Tuning a minibinder against the penicillinase repressor

The penicillinase repressor of Bacillota is a DNA-binding protein that controls production of a penicillin-destroying enzyme. The target sequence, which may be just one domain of it, is: MNKLTKRESDIMEVLWKNERDMSANDILQASEGMSIYTIQQVLQRLLAYGFIEVASIGKNKKSLMRLYRPAVSEMLYYSSFMSSKTTSELAVNFIEESEDLEILKQLEDLIKRKEKELKGRGE

The site is mostly helical, with a run of hydrophobic side chains through the middle and charged residues on either flank. Facing it is a 65-residue minibinder of three helices, which starts as: SNSDIEFLIVIVYNLTSQLLREGGSEENREEFDRLVRRYARNPDEKREFLDELIELYERIAREMQ

Here is the predicted structure of the unmutated complex.
């Protein structure tokens, strides 16, 4: 997944935090240190990357305006940069602390599939 | 629990992303993108997303063998 710049991530954090569709002006009011012009430029890039989408068209007096929402969840964005080491450490902690048998079974099935793949190579 | 489901989602998401980088088809990339976008719109549908993502992962893994 594309790594966002500071300005891009700042806008995504506003969208993820507010859990509602937001116009460029809504984002301006909820953010610091960016002009409306900068926000609109960043929104165009985020649209092009596929990180946001236009949810609807709103009305402000006599003008139409786009309302934006995330197209990628915060959880999935940050997890896409996790190292194999970090992922392994989280997996061990999850296995030690989980009490959800259905989820543990699904994890077991994934592991067994990978083991079968590896054994087929070595046999 | 929601945290257990979320952890497994992260695992399967990263496994699928890795397979697609290694040689996934355009059709599989498009389906992956559709699932991710739908989950972003419907973050409460964690079980459904997890199940669909596992099915996609398994299909891609089989096709790449």
């Amino acid at each position: 997944m594309n790594k966002l710049t500071k300005r891009e991530s700042d806008i995504m954090e506003v969208l993820w935090k507010n859990e509602r569709d937001m116009s460029a002006n809504d984002i301006l009011q909820a953010s610091e240190g960016m002009s409306i012009y900068t926000i609109q430029q960043v929104l165009q890039r985020l649209l092009a990357y596929g990180f946001i989408e236009v949810a609807s068209i709103g009305k402000n007096k006599k003008s139409l305006m786009r309302l934006y929402r995330p197209a990628v969840s915060e959880m999935l964005y940050y997890s896409s940069f996790m190292s194999s080491k970090t992922t392994s450490e989280l997996a061990v902690n999850f296995i030690e602390e989980s009490e959800d048998l259905e989820i543990l079974k699904q994890l077991e099935d994934l592991i067994k599939r990978k083991e079968k793949e590896l054994k087929g190579r070595g046999e | 629990s929601n945290s257990d489901i979320e952890f497994l989602i992260v695992i399967v998401y990263n496994l699928t992303s890795q397979l697609l980088r290694e040689g996934g088809s355009e059709e599989n990339r498009e389906e992956f993108d559709r699932l991710v976008r739908r989950y972003a719109r419907n973050p409460d549908e964690k079980r459904e997303f997890l199940d669909e993502l596992i099915e996609l992962y398994e299909r891609i893994a089989r096709e790449m063998q």

Every structure and binding effect described here is computed rather than measured. Each mutant is made from the best design so far, the current lead, and compared with it. Mutations always refer to the binder.

Binder Arg41, in helix 2, rests against target Arg69, putting two positive charges close together. Would you expect Arg41Asp to help the binder engage the target? No, it is predicted to hinder engagement. The mutant cannot be placed reliably on the target, so its contacts are unknown. Reversing the charge looks attractive, but aspartate may be too short to keep the packing, and the acidic target Glu53 is also nearby.

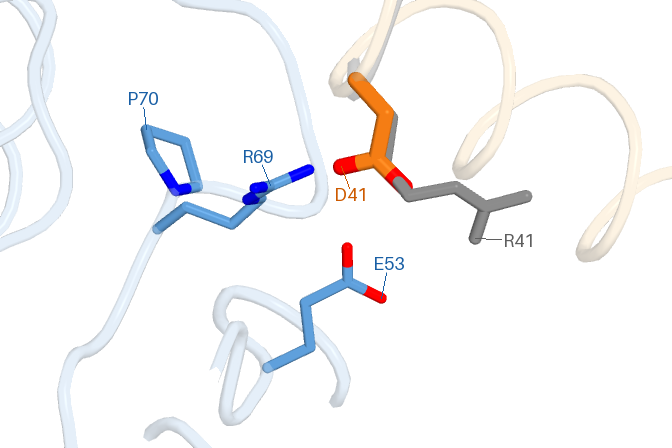
Arg41Asp beside target Glu53, Arg69 and Pro70, with the old side chain in gray, the new one in orange and target residues in blue. Dashes in these pictures mark polar contacts in a single prediction; a bond that most other predictions lack is treated as absent in the text.

How does Arg41Tyr, which puts an uncharged ring beside the same target Arg69, compare with the current lead? It is predicted to bind about as well. Tyrosine still lies against that arginine, while binder Ile54 loses touch with target Gln106. Taken together, these two mutants suggest that reach matters more here than charge.

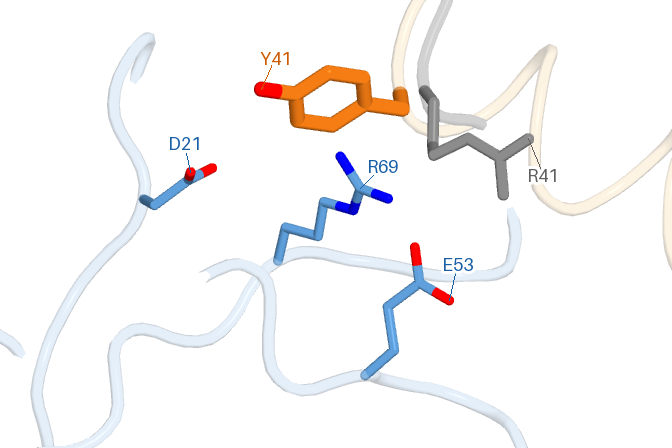
Arg41Tyr with target Asp21, Glu53 and Arg69.

In helix 3, binder Glu58 lies along target Arg113 and forms a salt bridge with it. Would Glu58His be a step backward? No, the prediction is more like standing still. Histidine touches target Leu110 and Arg113, perhaps making up for the missing charge pair. Elsewhere, binder Arg37 loses its salt bridge to target Glu53, and binder Ile54 leaves target Gln106.

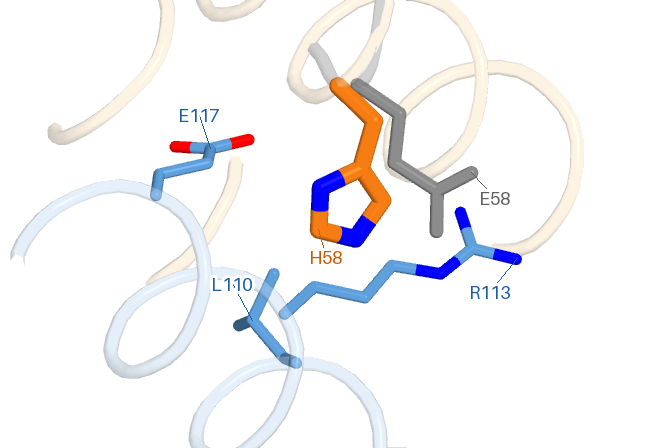
Glu58His with target Leu110, Arg113 and Glu117.

In helix 1, binder Asp4 touches target Phe94, Ser98 and Ile103, hydrogen bonds to that serine and sits near the like-charged target Asp100. Binder Val10 meets target Ser79. Is Asp4Phe + Val10Met predicted to be the better binder? No, it is predicted to be worse. No dependable bound arrangement emerges. Either larger side chain might crowd the interface, but their effects cannot be separated.

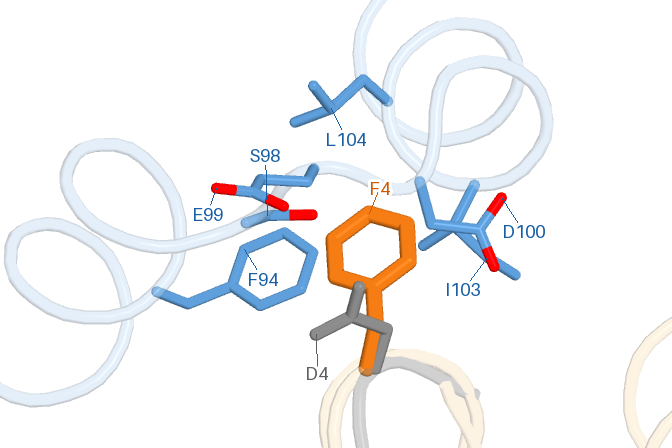
Asp4Phe, with the mutant laid onto the earlier design's pose, among target Phe94, Ser98, Asp100 and Ile103.

Would you expect Val10Ile, a single change to the residue touching target Ser79, to help engagement? Yes, it is predicted to help, and it becomes the current lead. Isoleucine keeps that contact and reaches target Met75, so its extra carbon probably fills a little hydrophobic space while preserving valine's branched shape. Binder Val36 also picks up target Val72. Around target Arg113, binder Glu58 loses its salt bridge and the like-charged binder Arg62 comes close.

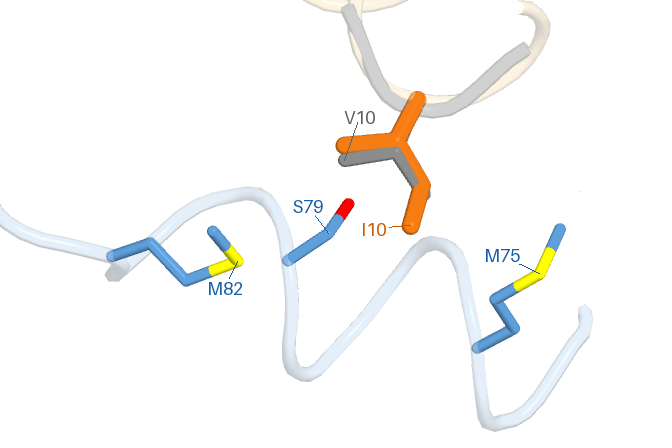
Val10Ile with target Met75, Ser79 and Met82.

One turn along helix 1, binder Tyr13 sits against target Met1 and Leu76. How does Tyr13Phe bind compared with the current lead? It is predicted to bind more tightly, and the mutation is kept. The ring has the same partners, while binder Asn14 gains a hydrogen bond to target Ser79 and binder Val12 loses contact with target Leu110. A likely reason is that these oily neighbors offer tyrosine's hydroxyl little in return for the water it gives up.

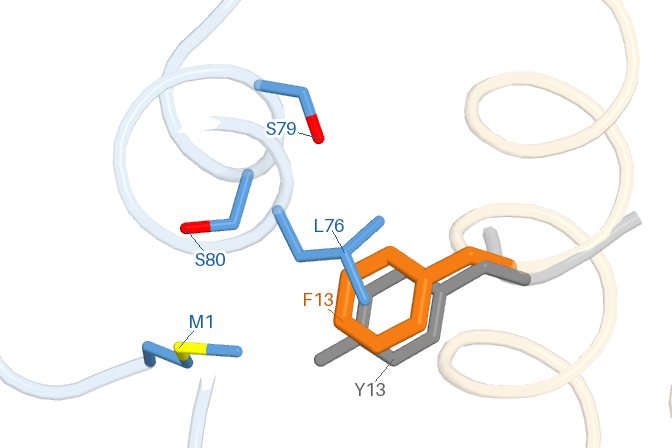
Tyr13Phe with target Met1, Leu76, Ser79 and Ser80.

Binder Asp4 now touches target Phe94, Ser98, Asp100 and Ile103, still hydrogen bonding to the serine. Would Asp4Pro be a step backward? Yes, predicted binding worsens sharply. Proline retains only target Phe94. Binder Ile10 and Ile11 gain target Met82 and Ala91 respectively, but binder Phe7 loses that alanine and binder Asn14 loses its bond to target Ser79. With a rigid ring and no backbone NH, proline may distort the start of helix 1.

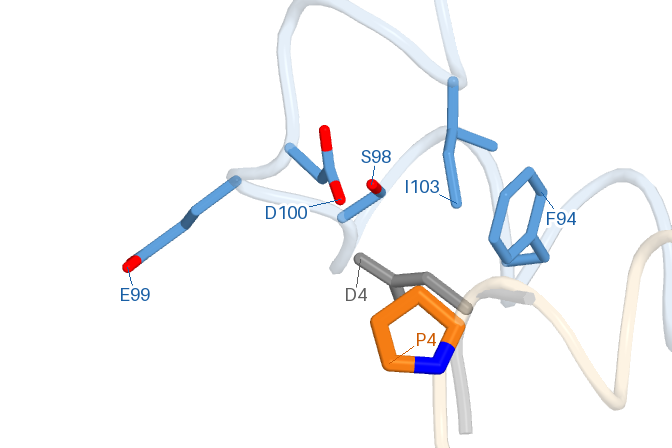
Asp4Pro with target Phe94, Ser98, Asp100 and Ile103.

Binder Phe7 covers target Leu90, Ala91 and Phe94, while binder Val36, in helix 2, touches target Val72. Is Phe7Met + Val36Ile predicted to be the better binder? Yes, and both mutations carry forward. Methionine keeps target Leu90 and Phe94, and isoleucine spans target Val72 and Leu76. Binder Ile10 gains target Met82, and binder Ile11 gains target Leu90 and Ala91. On the polar side, binder Asp4 stops pressing against target Ser98, binder Asn14 drops a hydrogen bond to target Ser79, and binder Arg37's bridge to target Glu53 breaks. A closer hydrophobic fit may outweigh those losses, though neither mutation can take the credit alone.

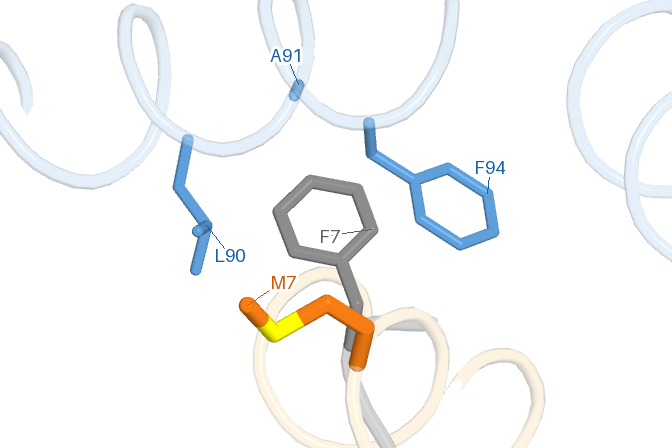
Phe7Met with target Leu90, Ala91 and Phe94.

In this lead, binder Asp4 contacts target Phe94, Asp100 and Ile103 and hydrogen bonds to target Ser98. Binder Asn42, in a loop, has no lasting target partner. Would you expect Asp4Ser + Asn42Ser to help? No, modelled engagement seems unaffected. Binder Ser4 touches only target Phe94, and binder Ser42 stays free. Proline at position 4 kept that same contact, which suggests its penalty comes from the backbone more than from losing aspartate.

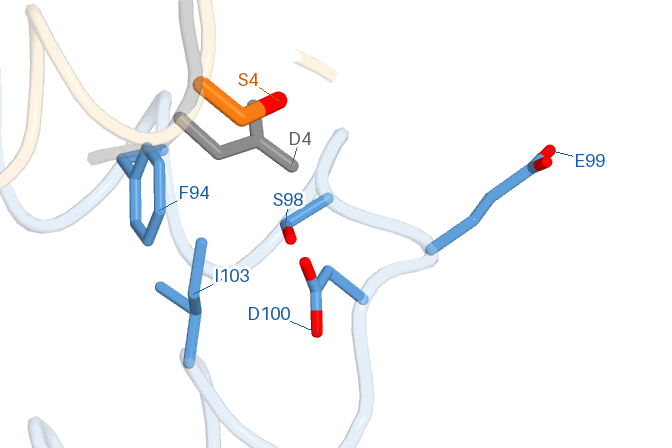
Asp4Ser with target Phe94, Ser98, Asp100 and Ile103.

Binder Glu58 rests on target Arg113, with their salt bridge present again in the current lead. How does Glu58Thr compare? Its predicted binding is much the same. Threonine touches and hydrogen bonds to the arginine, apparently an adequate substitute. Binder Gln18 gains target Ser84, binder Glu22 approaches the like-charged target Glu117, and binder Arg47 loses its bridge to target Glu102.

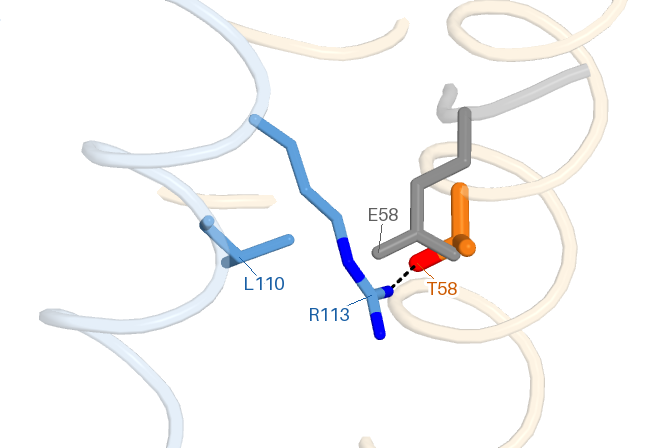
Glu58Thr with target Leu110 and Arg113.

Binder Asn14, in helix 1, hydrogen bonds to the backbone of target Ser79. Would Asn14Lys set the binder back? No, predicted binding holds steady. Lysine bonds to the backbones of target Ser79 and Met82 and touches target Thr87. However, binder Ile11 loses target Leu90 and Phe94, so the gains and losses may cancel.

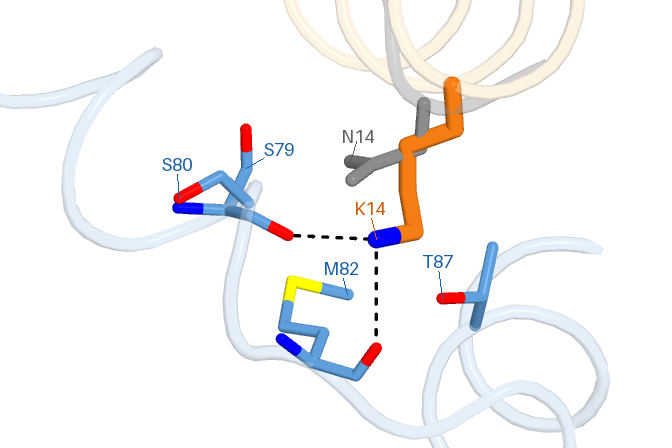
Asn14Lys with target Ser79, Ser80, Met82 and Thr87.

Binder Arg47, in helix 3, forms a salt bridge with target Glu102 and a hydrogen bond with target Gln106. Is Arg47Trp predicted to be the better binder? No, it comes out comparable. Tryptophan leans on target Ile103, seemingly an even trade of polar bonds for hydrophobic contact. Binder Ser1 loses a backbone hydrogen bond to target Asp100, while binder Asp4 loses both its bond to target Ser98 and its unfavorable closeness to target Asp100.

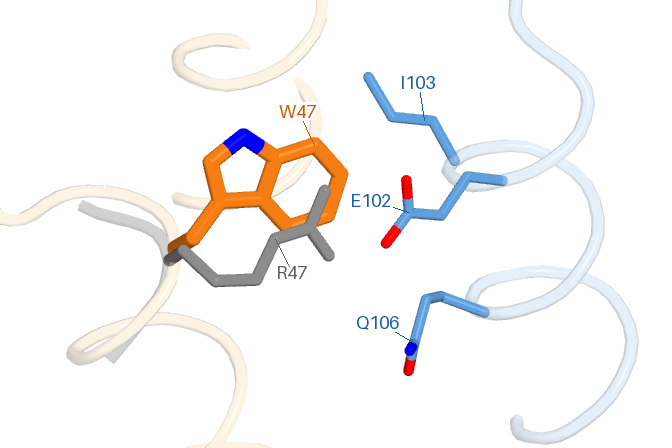
Arg47Trp with target Glu102, Ile103 and Gln106.

Binder Ile9, in helix 1, only grazes target Met75 and Leu76. Would you expect Ile9Lys to help engagement? No, it is predicted to hinder it severely, and the mutant has no convincing placement on the target. Lysine may bring a charge into a hydrophobic seam or disturb the binder's own packing. Light contact does not make a position free to change.

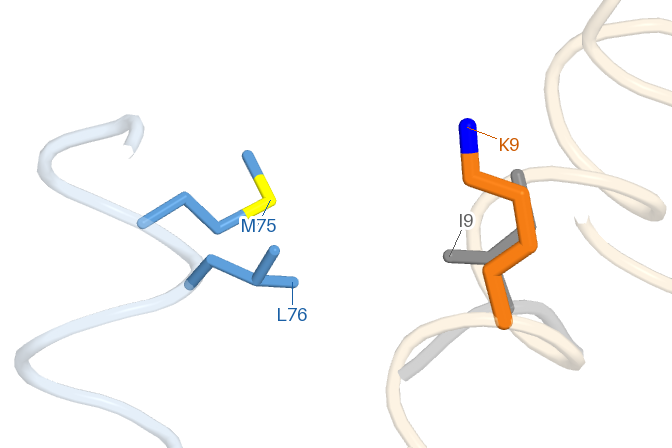
Ile9Lys with target Met75 and Leu76.

Next door, binder Leu8 contacts target Ile103 and Leu107. How does Leu8Ala bind compared with the current lead? It is predicted to bind more tightly and takes over as the current lead. Alanine keeps only target Leu107, and binder Glu58 no longer rests on target Arg113. The contacts do not explain the gain. Possibly the small, helix-favoring residue lets helix 1 sit more comfortably.

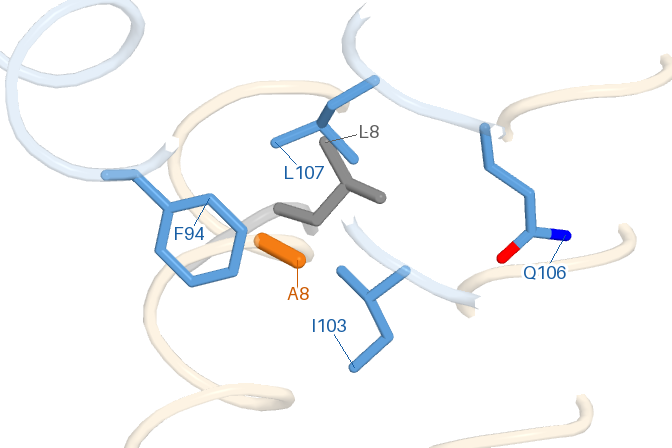
Leu8Ala with target Phe94, Ile103, Gln106 and Leu107.

Binder Phe13 now lies among target Met1, Leu76 and Ser80. Would Phe13Tyr be a step backward? Yes, predicted binding worsens. Tyrosine touches the same residues, so the cost probably lies in tucking away its hydroxyl. The preference for phenylalanine holds even after the surrounding sequence has changed.

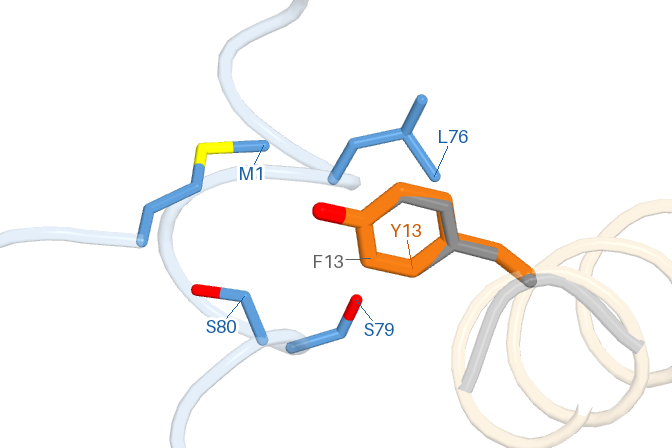
Phe13Tyr with target Met1, Leu76, Ser79 and Ser80.

At the far end of helix 1, binder Glu22 forms a salt bridge with target Lys114. Is Glu22Ser predicted to be the better binder? No, the two are predicted to be comparable. Serine makes no persistent contact with the target. The bridge is probably worth little, as is common where water competes for both charges.

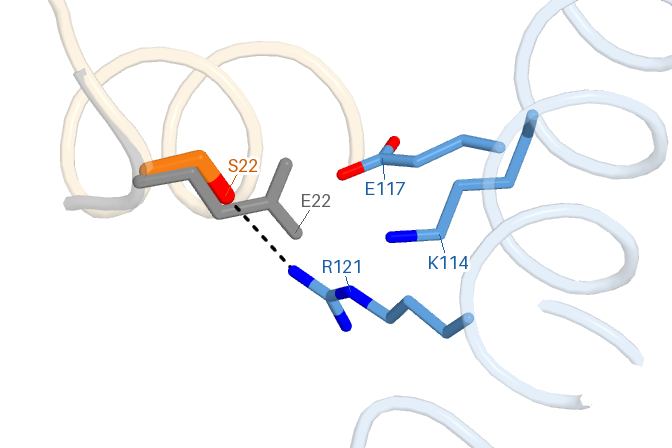
Glu22Ser with target Lys114, Glu117 and Arg121.

Binder Glu6, in helix 1, lies against target Met75. Would you expect Glu6Arg to help? No, computed engagement is essentially unchanged. Arginine touches the same methionine, suggesting that this contact uses the side chain's carbon stem, whichever charge is at the tip.

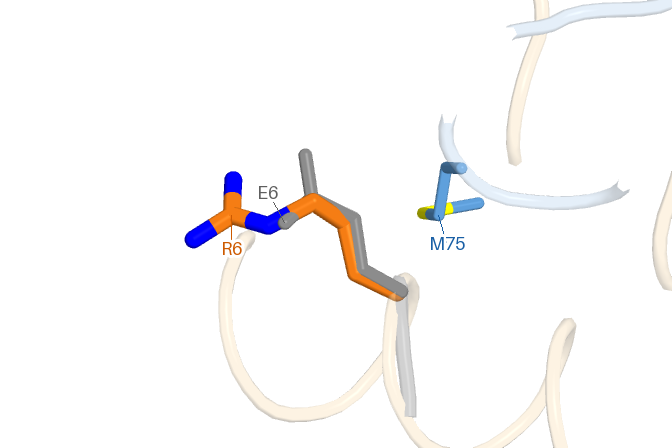
Glu6Arg with target Met75.

Binder Glu6 still meets target Met75, while binder Arg47 now bridges to target Asp100 and touches target Ile103. How does Glu6Asn + Arg47Glu compare with the current lead? It is predicted to bind about equally well. Asparagine keeps the methionine contact, and the new glutamate finds no stable partner. Binder Gln18 gains hydrogen bonds to target Thr87 and Lys114, which may offset the lost bridge.

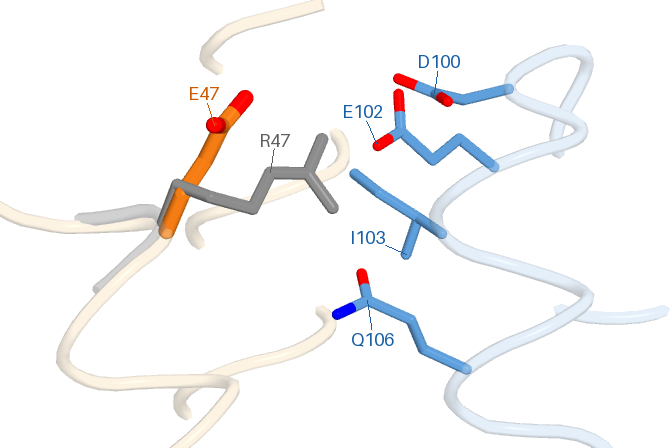
Arg47Glu with target Asp100, Glu102, Ile103 and Gln106.

The best design overall carries Phe7Met + Leu8Ala + Val10Ile + Tyr13Phe + Val36Ile. It is predicted to bind far better than the starting design, and its interface is modelled with confidence. Its sequence is: SNSDIEMAIIIVFNLTSQLLREGGSEENREEFDRLIRRYARNPDEKREFLDELIELYERIAREMQ

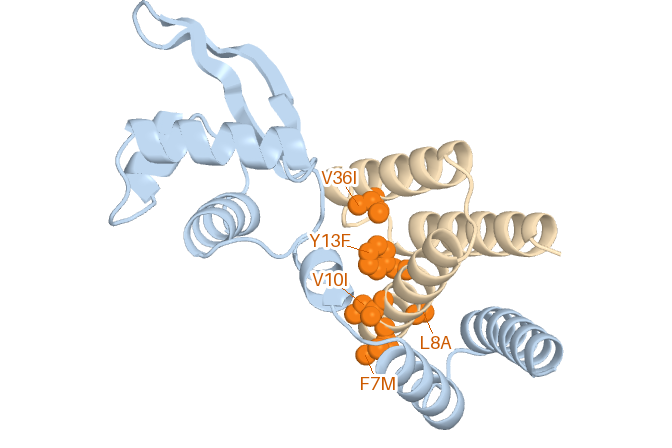
The whole final complex, with the target in pale blue, the binder in pale orange and side chains that differ from the start as orange spheres.

The predictions favor a well-fitted hydrophobic face on helix 1. Binder Met7 and Ile11 cover target Leu90 and Phe94, binder Ile10 spans target Met75, Ser79 and Met82, and binder Phe13 presents a plain aromatic ring to target Met1, Leu76 and Ser80. Helix 2 extends this face, with binder Ile36, Tyr39 and Ala40 covering the target's stretch from Ala71 to Leu76. The preferred size depends on the spot: isoleucine over valine at binder position 10, but alanine over leucine at position 8.

The polar contacts look more forgiving. Binder positions 6, 14, 22, 47 and 58 accept the substitutions tried with little predicted effect, and position 41 takes either arginine or tyrosine. On the binder, the predictions argue most strongly against proline at position 4 and lysine at position 9, and also against tyrosine at 13, aspartate at 41 and the pairing of Phe4 with Met10. They favor getting the shape of the nonpolar center to fit and keeping new charges and unpaired hydroxyls out of it.